# Varying an antibody Fv against an XRE family regulator

The target is a transcriptional regulator of the XRE family, or possibly one domain of it. The site is a largely helical surface with an adjoining loop, rich in charged side chains.

Target sequence: MISNLIKNDIERNPRMKRTYQDQDEALEFAMAVVKLRDELGWSQRKLADALGKPQSTIARIENGDSKPNLDTMEAIARVTNKQLKIAYI

The binder is an antibody Fv with a heavy chain (HC) and a light chain (LC).

Starting design: VH: EVQLVQSGAEVKKPGSSVKVSCKASGGTSSDYSVSWVRQAPGQGLEWMGGIFSVLGIINYAQKFQGRVTITADESTSTAYMELSSLRSEDTAVYYCARKEYTENGESTISWGQGTLVTVSS VL: NFMLTQPHSVSESPGKTVTISCTRSSGSIGDLNVYWYQQRPGSAPTTVIYRSTERASGVPDRFSGSIDSSSNSASLTISGLKTEDEADYYCQSTDPSTLAKVFGGGTKLTVL

Computed backbone of the complex, before any changes:
């Protein structure tokens, strides 16, 4: 959902539309990772170790600070025994 | 805030079964977990099993495998725990605990009030 | 398969600080999310700490959680101790291999 403040910002600078869309996607994936890791009982360190990545990378993904590439998303699914399902809506 | 209300206390004979309910009200979501945890008199908390909806499984503690059945009725937001072949050492307060996830991925855990099950001859 | 070991009891005076430990018997505590629950006599547990360090909503900031890799333990620290903090405290994690939840034995906190 776009607030009036966000809508006005997009009207003045159209590049901001893609920035807000990227942030929404990053937050959606972040929530999925947090829930999955939480039910597994894994710390961020354990997930990072399973991926061969720094813990700070997991922290940024889970905070919504960066959207991981597809390879990273698939690696998370693999190490947690899940399938990555992508759909256009 | 999610509130959990459990069914009332029960007195059971050895060898029988008990089924305890746990009804959730308020902000329930599709992504949740429910754990059943018991506490014998003067003892600590012991996990029996639970529903892990994000993982898509129901899991049981090895100690209770074969005696416990955990189910849920989504239409009434109610989880159930059934323990069979009751023995005197099953006398305990049985709690449900429900974890729900917020939109930003944080979780909240609510506890039911507990259900005392007494197994006596 | 592991155990979480807590001291049976701890006590401290009002206004002081107490730390309750939760030691993992095998495997690294750093691999686990650790939760802390408070249970007052005759009451259901309530959640104090999520994911090792995060306070639950409504929990005073004098409660904090931490992980110590060198002692392989989690800790609950309560500063500015009040008589209302007198309760049993339990740590809990999930066994990564079985997905079974594991509780510590509990610690009775007495505020003298």
């Amino acid at each position: 959902m776009i607030s009036n403040l966000i809508k006005n910002d997009i009207e003045r600078n159209p590049r901001m539309k893609r920035t807000y869309q990227d942030q929404d996607e990053a937050l959606e994936f972040a929530m999925a990772v947090v829930k999955l890791r939480d039910e597994l009982g894994w710390s961020q360190r354990k997930l990072a170790d399973a991926l061969g990545k720094p813990q700070s990378t997991i922290a940024r993904i889970e905070n919504g600070d960066s959207k991981p590439n597809l390879d990273t998303m698939e690696a998370i699914a693999r190490v947690t025994n899940k399938q990555l399902k992508i759909a256009y809506i | 805030e999610v509130q959990l209300v459990q069914s009332g206390a029960e007195v059971k004979k050895p060898g029988s079964s008990v089924k305890v309910s746990c009804k959730a009200s308020g902000g329930t979501s599709s992504d949740y977990s429910v754990s059943w945890v018991r506490q014998a008199p003067g003892q600590g908390l012991e996990w029996m099993g639970g529903i892990f909806s994000v993982l898509g499984i129901i899991n049981y503690a090895q100690k209770f495998q074969g005696r416990v059945t955990i189910t849920a009725d989504e239409s009434t937001s109610t989880a159930y725990m059934e323990l069979s072949s009751l023995r005197s050492e099953d006398t305990a307060v049985y709690y449900c605990a429900r974890k729900e996830y917020t939109e930003n991925g944080e979780s909240t855990i609510s506890w039911g009030q507990g259900t005392l099950v007494t197994v006596s001859s | 398969n592991f155990m979480l070991t807590q001291p049976h009891s701890v006590s401290e005076s009002p206004g002081k600080t107490v730390t309750i430990s939760c030691t993992r018997s095998s495997g690294s505590i750093g691999d686990l999310n650790v939760y802390w629950y408070q249970q007052r006599p005759g009451s259901a547990p309530t959640t104090v700490i999520y994911r090792s360090t995060e306070r639950a909503s409504g929990v005073p900031d004098r409660f904090s959680g931490s992980i110590d890799s060198s002692s392989n333990s989690a800790s609950l620290t309560i500063s500015g101790l009040k008589t209302e903090d007198e309760a049993d405290y339990y740590c809990q994690s999930t066994d990564p291999s079985t997905l079974a939840k594991v509780f510590g034995g509990g610690t009775k906190l007495t505020v003298l």

Binder residues carry an HC or LC label, and unlabelled residues belong to the target. Numbering runs sequentially along each chain and follows no antibody scheme. All structures and binding effects here are computed, so experiments might show something different.

## HC V54A and LC L32R/T94E

HC V54 rests against K35, L36 and E39, with a backbone hydrogen bond to E39. LC L32 grazes G41 and S43, while LC T94 sits against G41. With these three substitutions, the modelled complex seems far more loosely bound.

No reliable pose emerges. Trimming the valine or placing charges near G41 could be responsible, and the starting design stays.

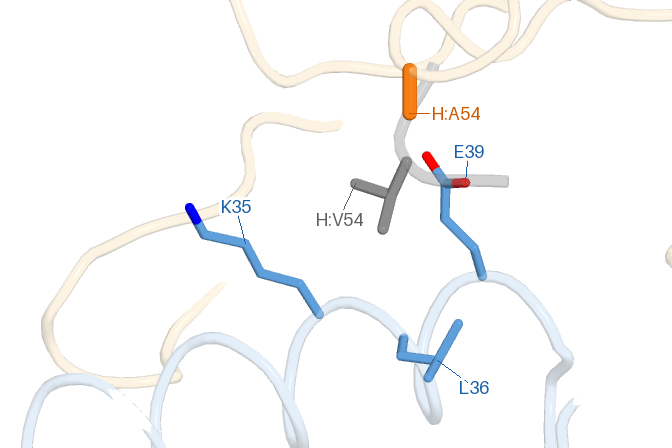
HC V54A is overlaid on the earlier pose near K35, L36 and E39, with the old side chain gray, the new one orange and target residues blue. Dashes in these pictures mark polar contacts in a single prediction; the text counts only contacts that most of the models share.

## HC Y101R and LC D31K/Y35H

HC Y101 lies across K35 and D38, and both it and LC Y35 hydrogen-bond to D38. LC D31 contacts K46 and pairs backbones with S43. Adding these substitutions is predicted to make binding much weaker.

The variant cannot be placed with confidence. Losing both tyrosine bonds to D38 is a plausible cost.

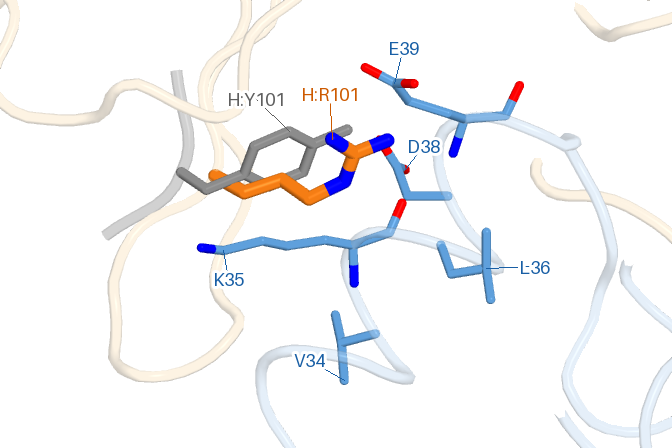
HC Y101R is laid onto the earlier pose beside K35, D38 and E39.

## HC T102L and LC N33P

HC T102 only brushes M31, whereas LC N33 hydrogen-bonds to the backbones of G41 and W42. For this variant, predicted association is strongly disfavored relative to the starting design.

Its pose is uncertain, but proline is the natural suspect, since it lacks an amide hydrogen and constrains a backbone that pairs with G41.

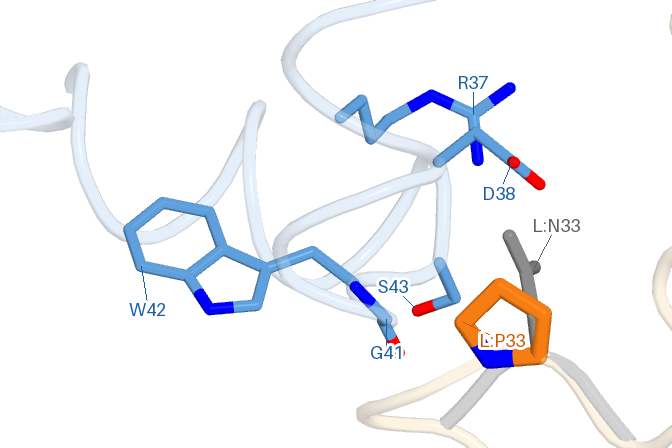
LC N33P is shown on the earlier pose near G41, W42 and S43.

## HC Y101D and LC G30Y/N33V

HC Y101 contacts K35 and D38, the LC G30 backbone bonds to S43, and LC N33 holds G41 and W42. For this combination, the model expects binding to fall.

LC Y30 keeps the S43 bond and leans on R45, but LC V33 touches G41 without either of asparagine's hydrogen bonds. HC D101 still meets K35 while bringing a negative charge close to D38. Repulsion and lost bonds probably outweigh the added packing.

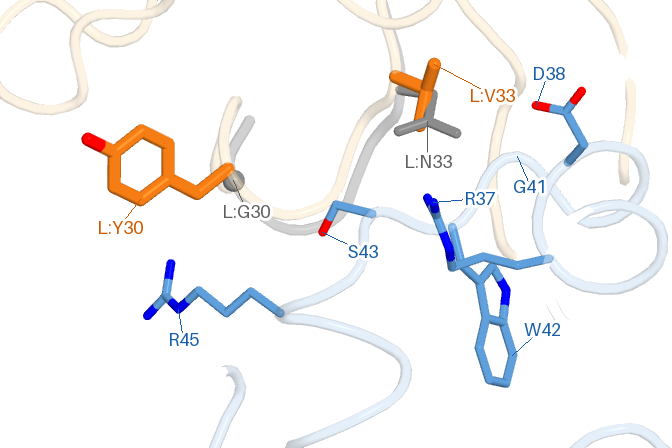
LC G30Y/N33V appears with G41, W42, S43 and R45.

## HC F52Y/E103S and LC Y35R

HC F52 rests on E39, HC E103 skims M31, and LC Y35 hydrogen-bonds to D38. If these substitutions are applied, predicted binding goes down sharply.

There is no dependable pose to explain the loss or assign it to one position.

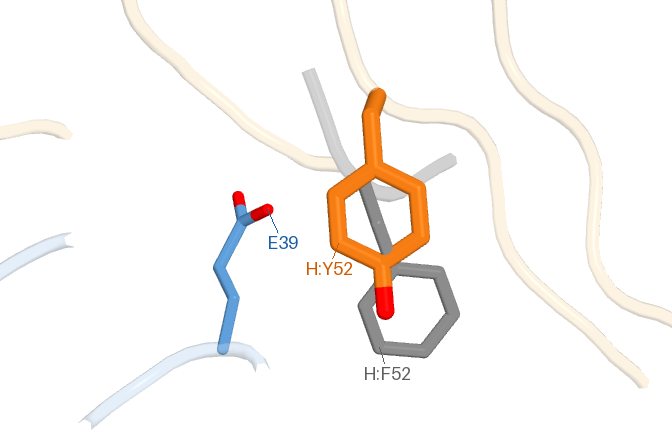
HC F52Y is overlaid on the earlier pose next to E39.

## HC L55D and LC D31W/N33L

HC L55 sits against E39 and L40, with a backbone bond to E39. LC D31 and LC N33 bond to the target's loop from G41 to S43. Computed binding deteriorates greatly versus the starting design.

The geometry is unresolved. An aspartate beside E39 may be repelled, and leucine cannot make asparagine's side-chain hydrogen bonds.

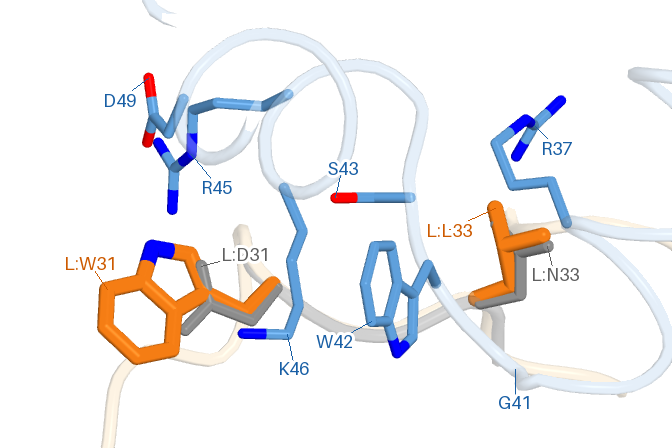
LC D31W/N33L is laid onto the earlier pose by G41, W42, S43 and K46.

## LC L32M

LC L32 makes only glancing contact with G41 and S43. With methionine here, the modelled complex seems more tightly bound, and this variant becomes the best design so far.

LC M32 settles against G41, W42 and K46. Its flexible, unbranched side chain probably reaches a surface that leucine fits poorly. Backbone hydrogen bonds also form from HC L55 to K82 and from LC D31 to S43, although LC S28 lets go of R45 and LC D31 leaves K46.

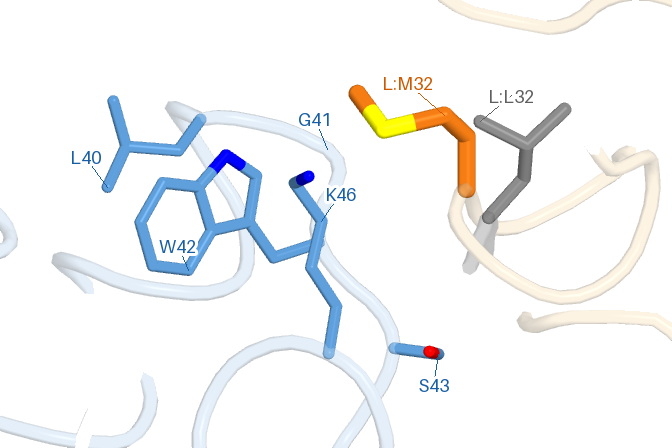
LC L32M is shown with G41, W42, S43 and K46.

## HC V54F and LC K101N

HC V54 contacts K35, L36 and E39, while LC K101 hardly reaches E39. Adding these substitutions should leave predicted binding about the same.

HC F54 covers A32, K35 and L36, and LC N101 makes no lasting contact. The HC L55 bond to K82 and the LC R51 salt bridge to D38 disappear. Gains and losses may cancel, and neither substitution is kept.

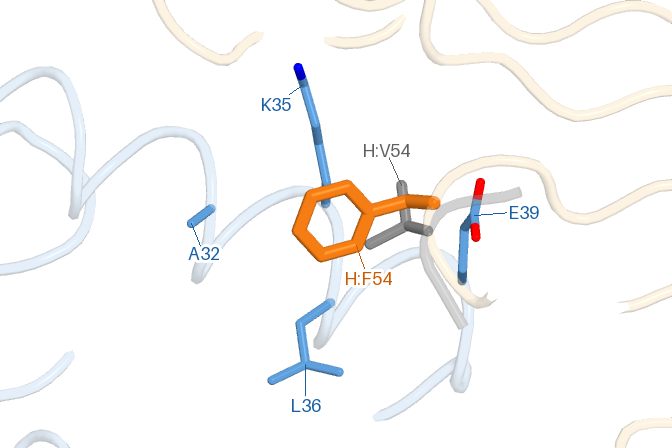
HC V54F appears beside A32, K35, L36 and E39.

## HC F52S and LC R51N

HC F52 presses on E39. LC R51 forms a salt bridge with D38 but lies near the positive R37. For this variant, predicted association is favored over the best design so far, and both substitutions carry forward.

HC S52, HC S33 and HC Y101 now all hydrogen-bond to E39, replacing backbone bonds from HC S53 and HC V54. LC N51 scarcely meets D38. Surrounding the E39 carboxylate with hydroxyls likely helps, although this variant does not separate the two substitutions.

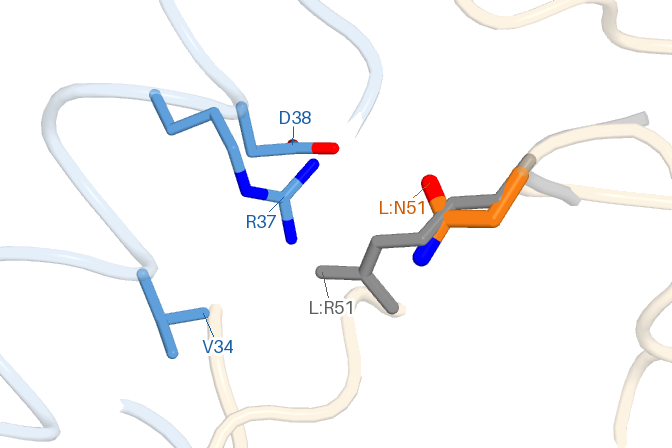
LC R51N is shown near V34, R37 and D38.

## HC Y101G/N104L

HC Y101 now spans K35, D38 and E39, hydrogen-bonding to both acids. HC N104 just brushes M31. For this pair, the model expects binding to fall steeply.

HC L104 gains contact with L27, A30 and M31, but HC G101 offers only a backbone bond to K35. The new packing apparently cannot repay the loss of the central aromatic ring and its hydroxyl.

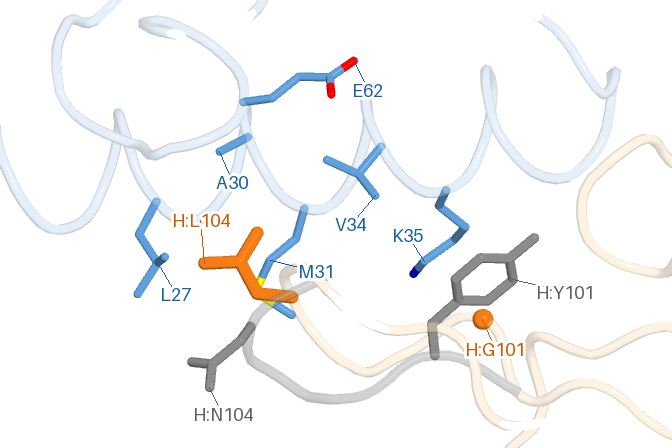
HC Y101G/N104L is shown near L27, A30, M31 and K35, with the old binder laid onto the new pose.

## HC V54Y

HC V54 lies against K35 and E39. If tyrosine replaces it, predicted binding stays roughly flat, so valine remains.

HC Y54 adds contact with L36 and a hydrogen bond to the A32 backbone. The position seems to have room for a ring, but the contacts do not explain why these additions bring no benefit.

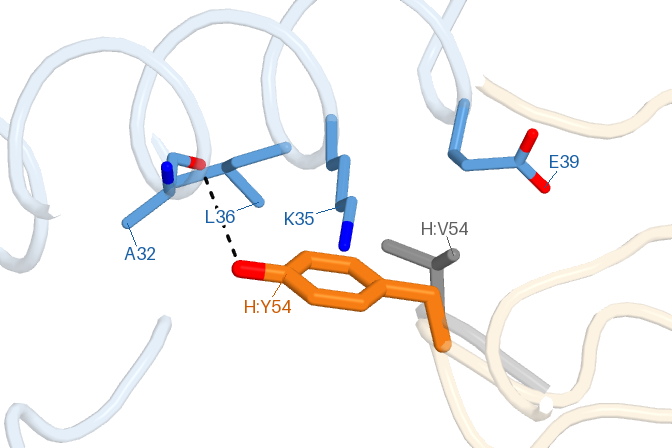
HC V54Y appears with A32, K35, L36 and E39.

## HC S107R

HC S107 has only marginal contact with D38. With arginine, computed binding holds steady versus the best design so far, and serine stays.

HC R107 forms a salt bridge with D38, and HC K99 gains one with E39. The new arginine also approaches R37, so repulsion may offset the attraction.

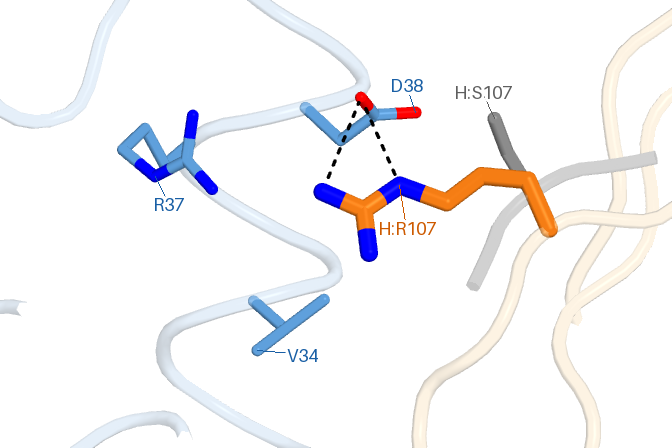
HC S107R is shown beside V34, R37 and D38.

## HC G105L and LC N33D/N51R

HC G105 grazes M31 and V34, LC N33 bonds to G41 and W42, and LC N51 skims D38. With these substitutions, the modelled complex seems more tightly bound, and all three carry forward.

HC L105 covers the hydrophobic helix face formed by L27, A30, M31 and V34. LC D33 loses the W42 bond but keeps its backbone pairing with G41 and adds a salt bridge to R37, despite lying near D38. The restored LC R51 bridges to D38 again. Burying nonpolar surface and matching both target charges may each contribute.

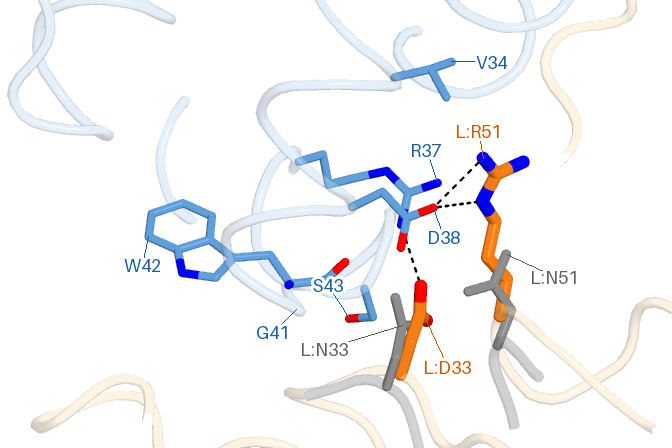
LC N33D/N51R appears with R37, D38, G41 and S43.

## HC Y101D and LC S28K/L99Y

HC Y101 covers K35, D38 and E39, LC S28 lightly touches R45, and LC L99 rests on L40. Adding these substitutions is predicted to make binding weaker.

LC Y99 retains the L40 contact, and LC K28 finds no stable partner. HC D101 again sits near the like charge of D38, which loses its salt bridge with HC K99 and its bond with HC S107. An acid at HC 101 probably disturbs this polar network.

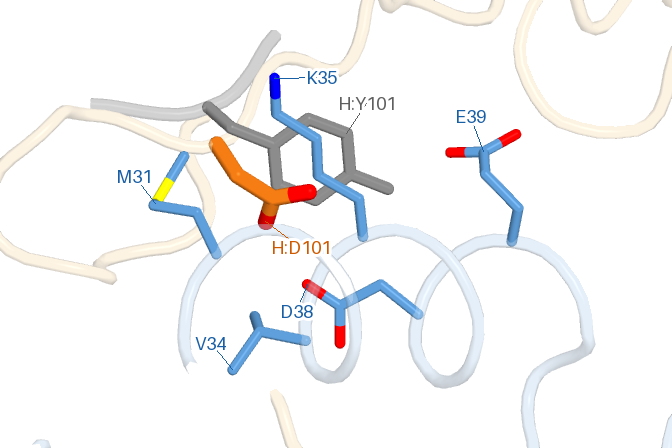
HC Y101D is shown near K35, D38 and E39.

## HC S52H

HC S52 hydrogen-bonds to E39. For the binder carrying histidine, predicted association is disfavored relative to the best design so far.

HC H52 hardly engages E39, and HC S33 and HC Y101 lose their bonds to it too, with the tyrosine bonding to D38 instead. This single substitution suggests that a small side chain here lets the whole network around E39 form.

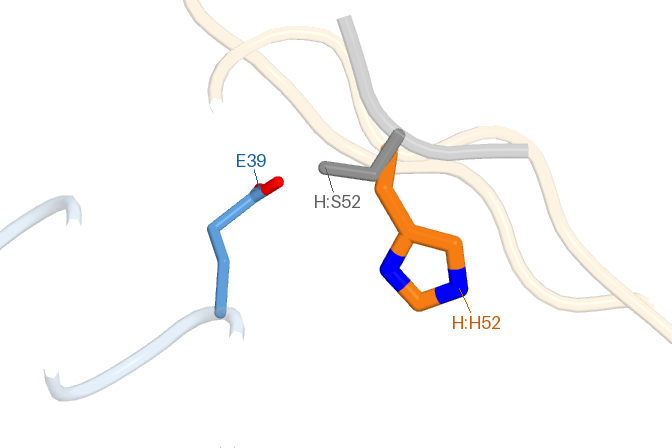
HC S52H appears next to E39.

## HC S107G

HC S107 now hydrogen-bonds to D38. If glycine takes its place, predicted binding stays about level, and the substitution is not kept.

HC G107 makes no steady contact, but HC Y101 picks up a bond to D38, which may compensate.

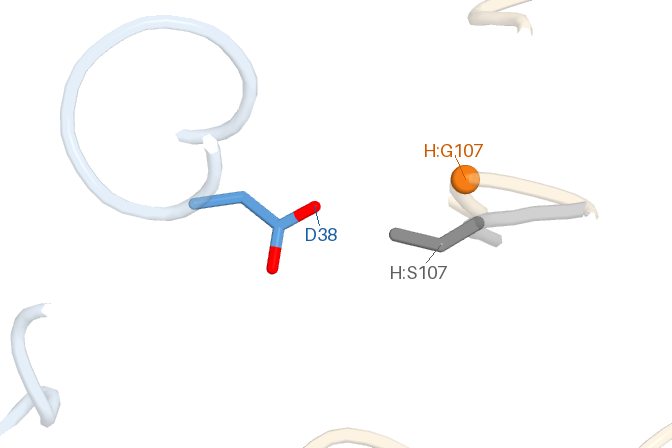
HC S107G is shown beside D38.

## The resulting design

The best design overall carries HC F52S/G105L and LC L32M/N33D, with LC R51 back to its starting identity. It is predicted to bind far better than the starting design, and its interface is modelled with confidence.

Final design: VH: EVQLVQSGAEVKKPGSSVKVSCKASGGTSSDYSVSWVRQAPGQGLEWMGGISSVLGIINYAQKFQGRVTITADESTSTAYMELSSLRSEDTAVYYCARKEYTENLESTISWGQGTLVTVSS VL: NFMLTQPHSVSESPGKTVTISCTRSSGSIGDMDVYWYQQRPGSAPTTVIYRSTERASGVPDRFSGSIDSSSNSASLTISGLKTEDEADYYCQSTDPSTLAKVFGGGTKLTVL

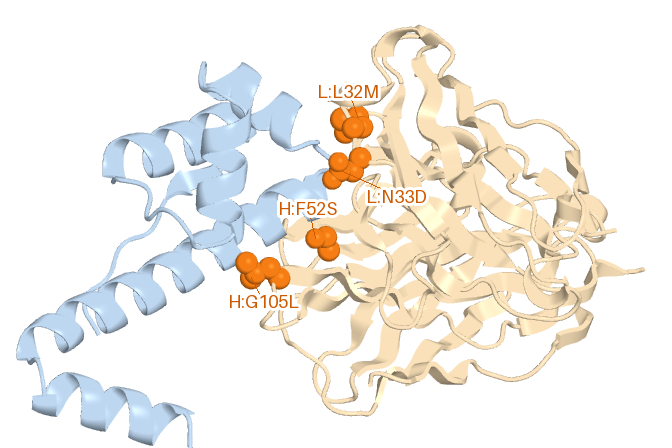
The whole final complex shows the target in pale blue and the binder in pale orange, with side chains that differ from the start as orange spheres.

## What this target wants from a binder

The predictions favor hydrogen-bond donors and well-placed charges around D38 and E39. HC S33, a small HC S52 and HC Y101 offer hydroxyls to E39, while HC K99, LC Y35 and LC R51 engage D38. The acids HC D31 and LC D33 meet K35 and R37, respectively.

Around this polar center, the favored design uses nonpolar side chains: HC L105 on the helix face from L27 to V34, HC L55 and LC L99 on L40, and a flexible LC M32 beside W42. HC 54 tolerates aromatic rings and HC 107 accepts arginine or glycine, all without predicted gain.

The predictions argue against histidine at HC 52. They also disfavor every variant that replaces HC Y101 or LC Y35, or puts a nonpolar residue at LC 33. Those substitutions always come with others, so their individual costs are uncertain, but the cautious choice is to keep both tyrosines and a small polar residue at LC 33 that preserves the backbone pairing with G41.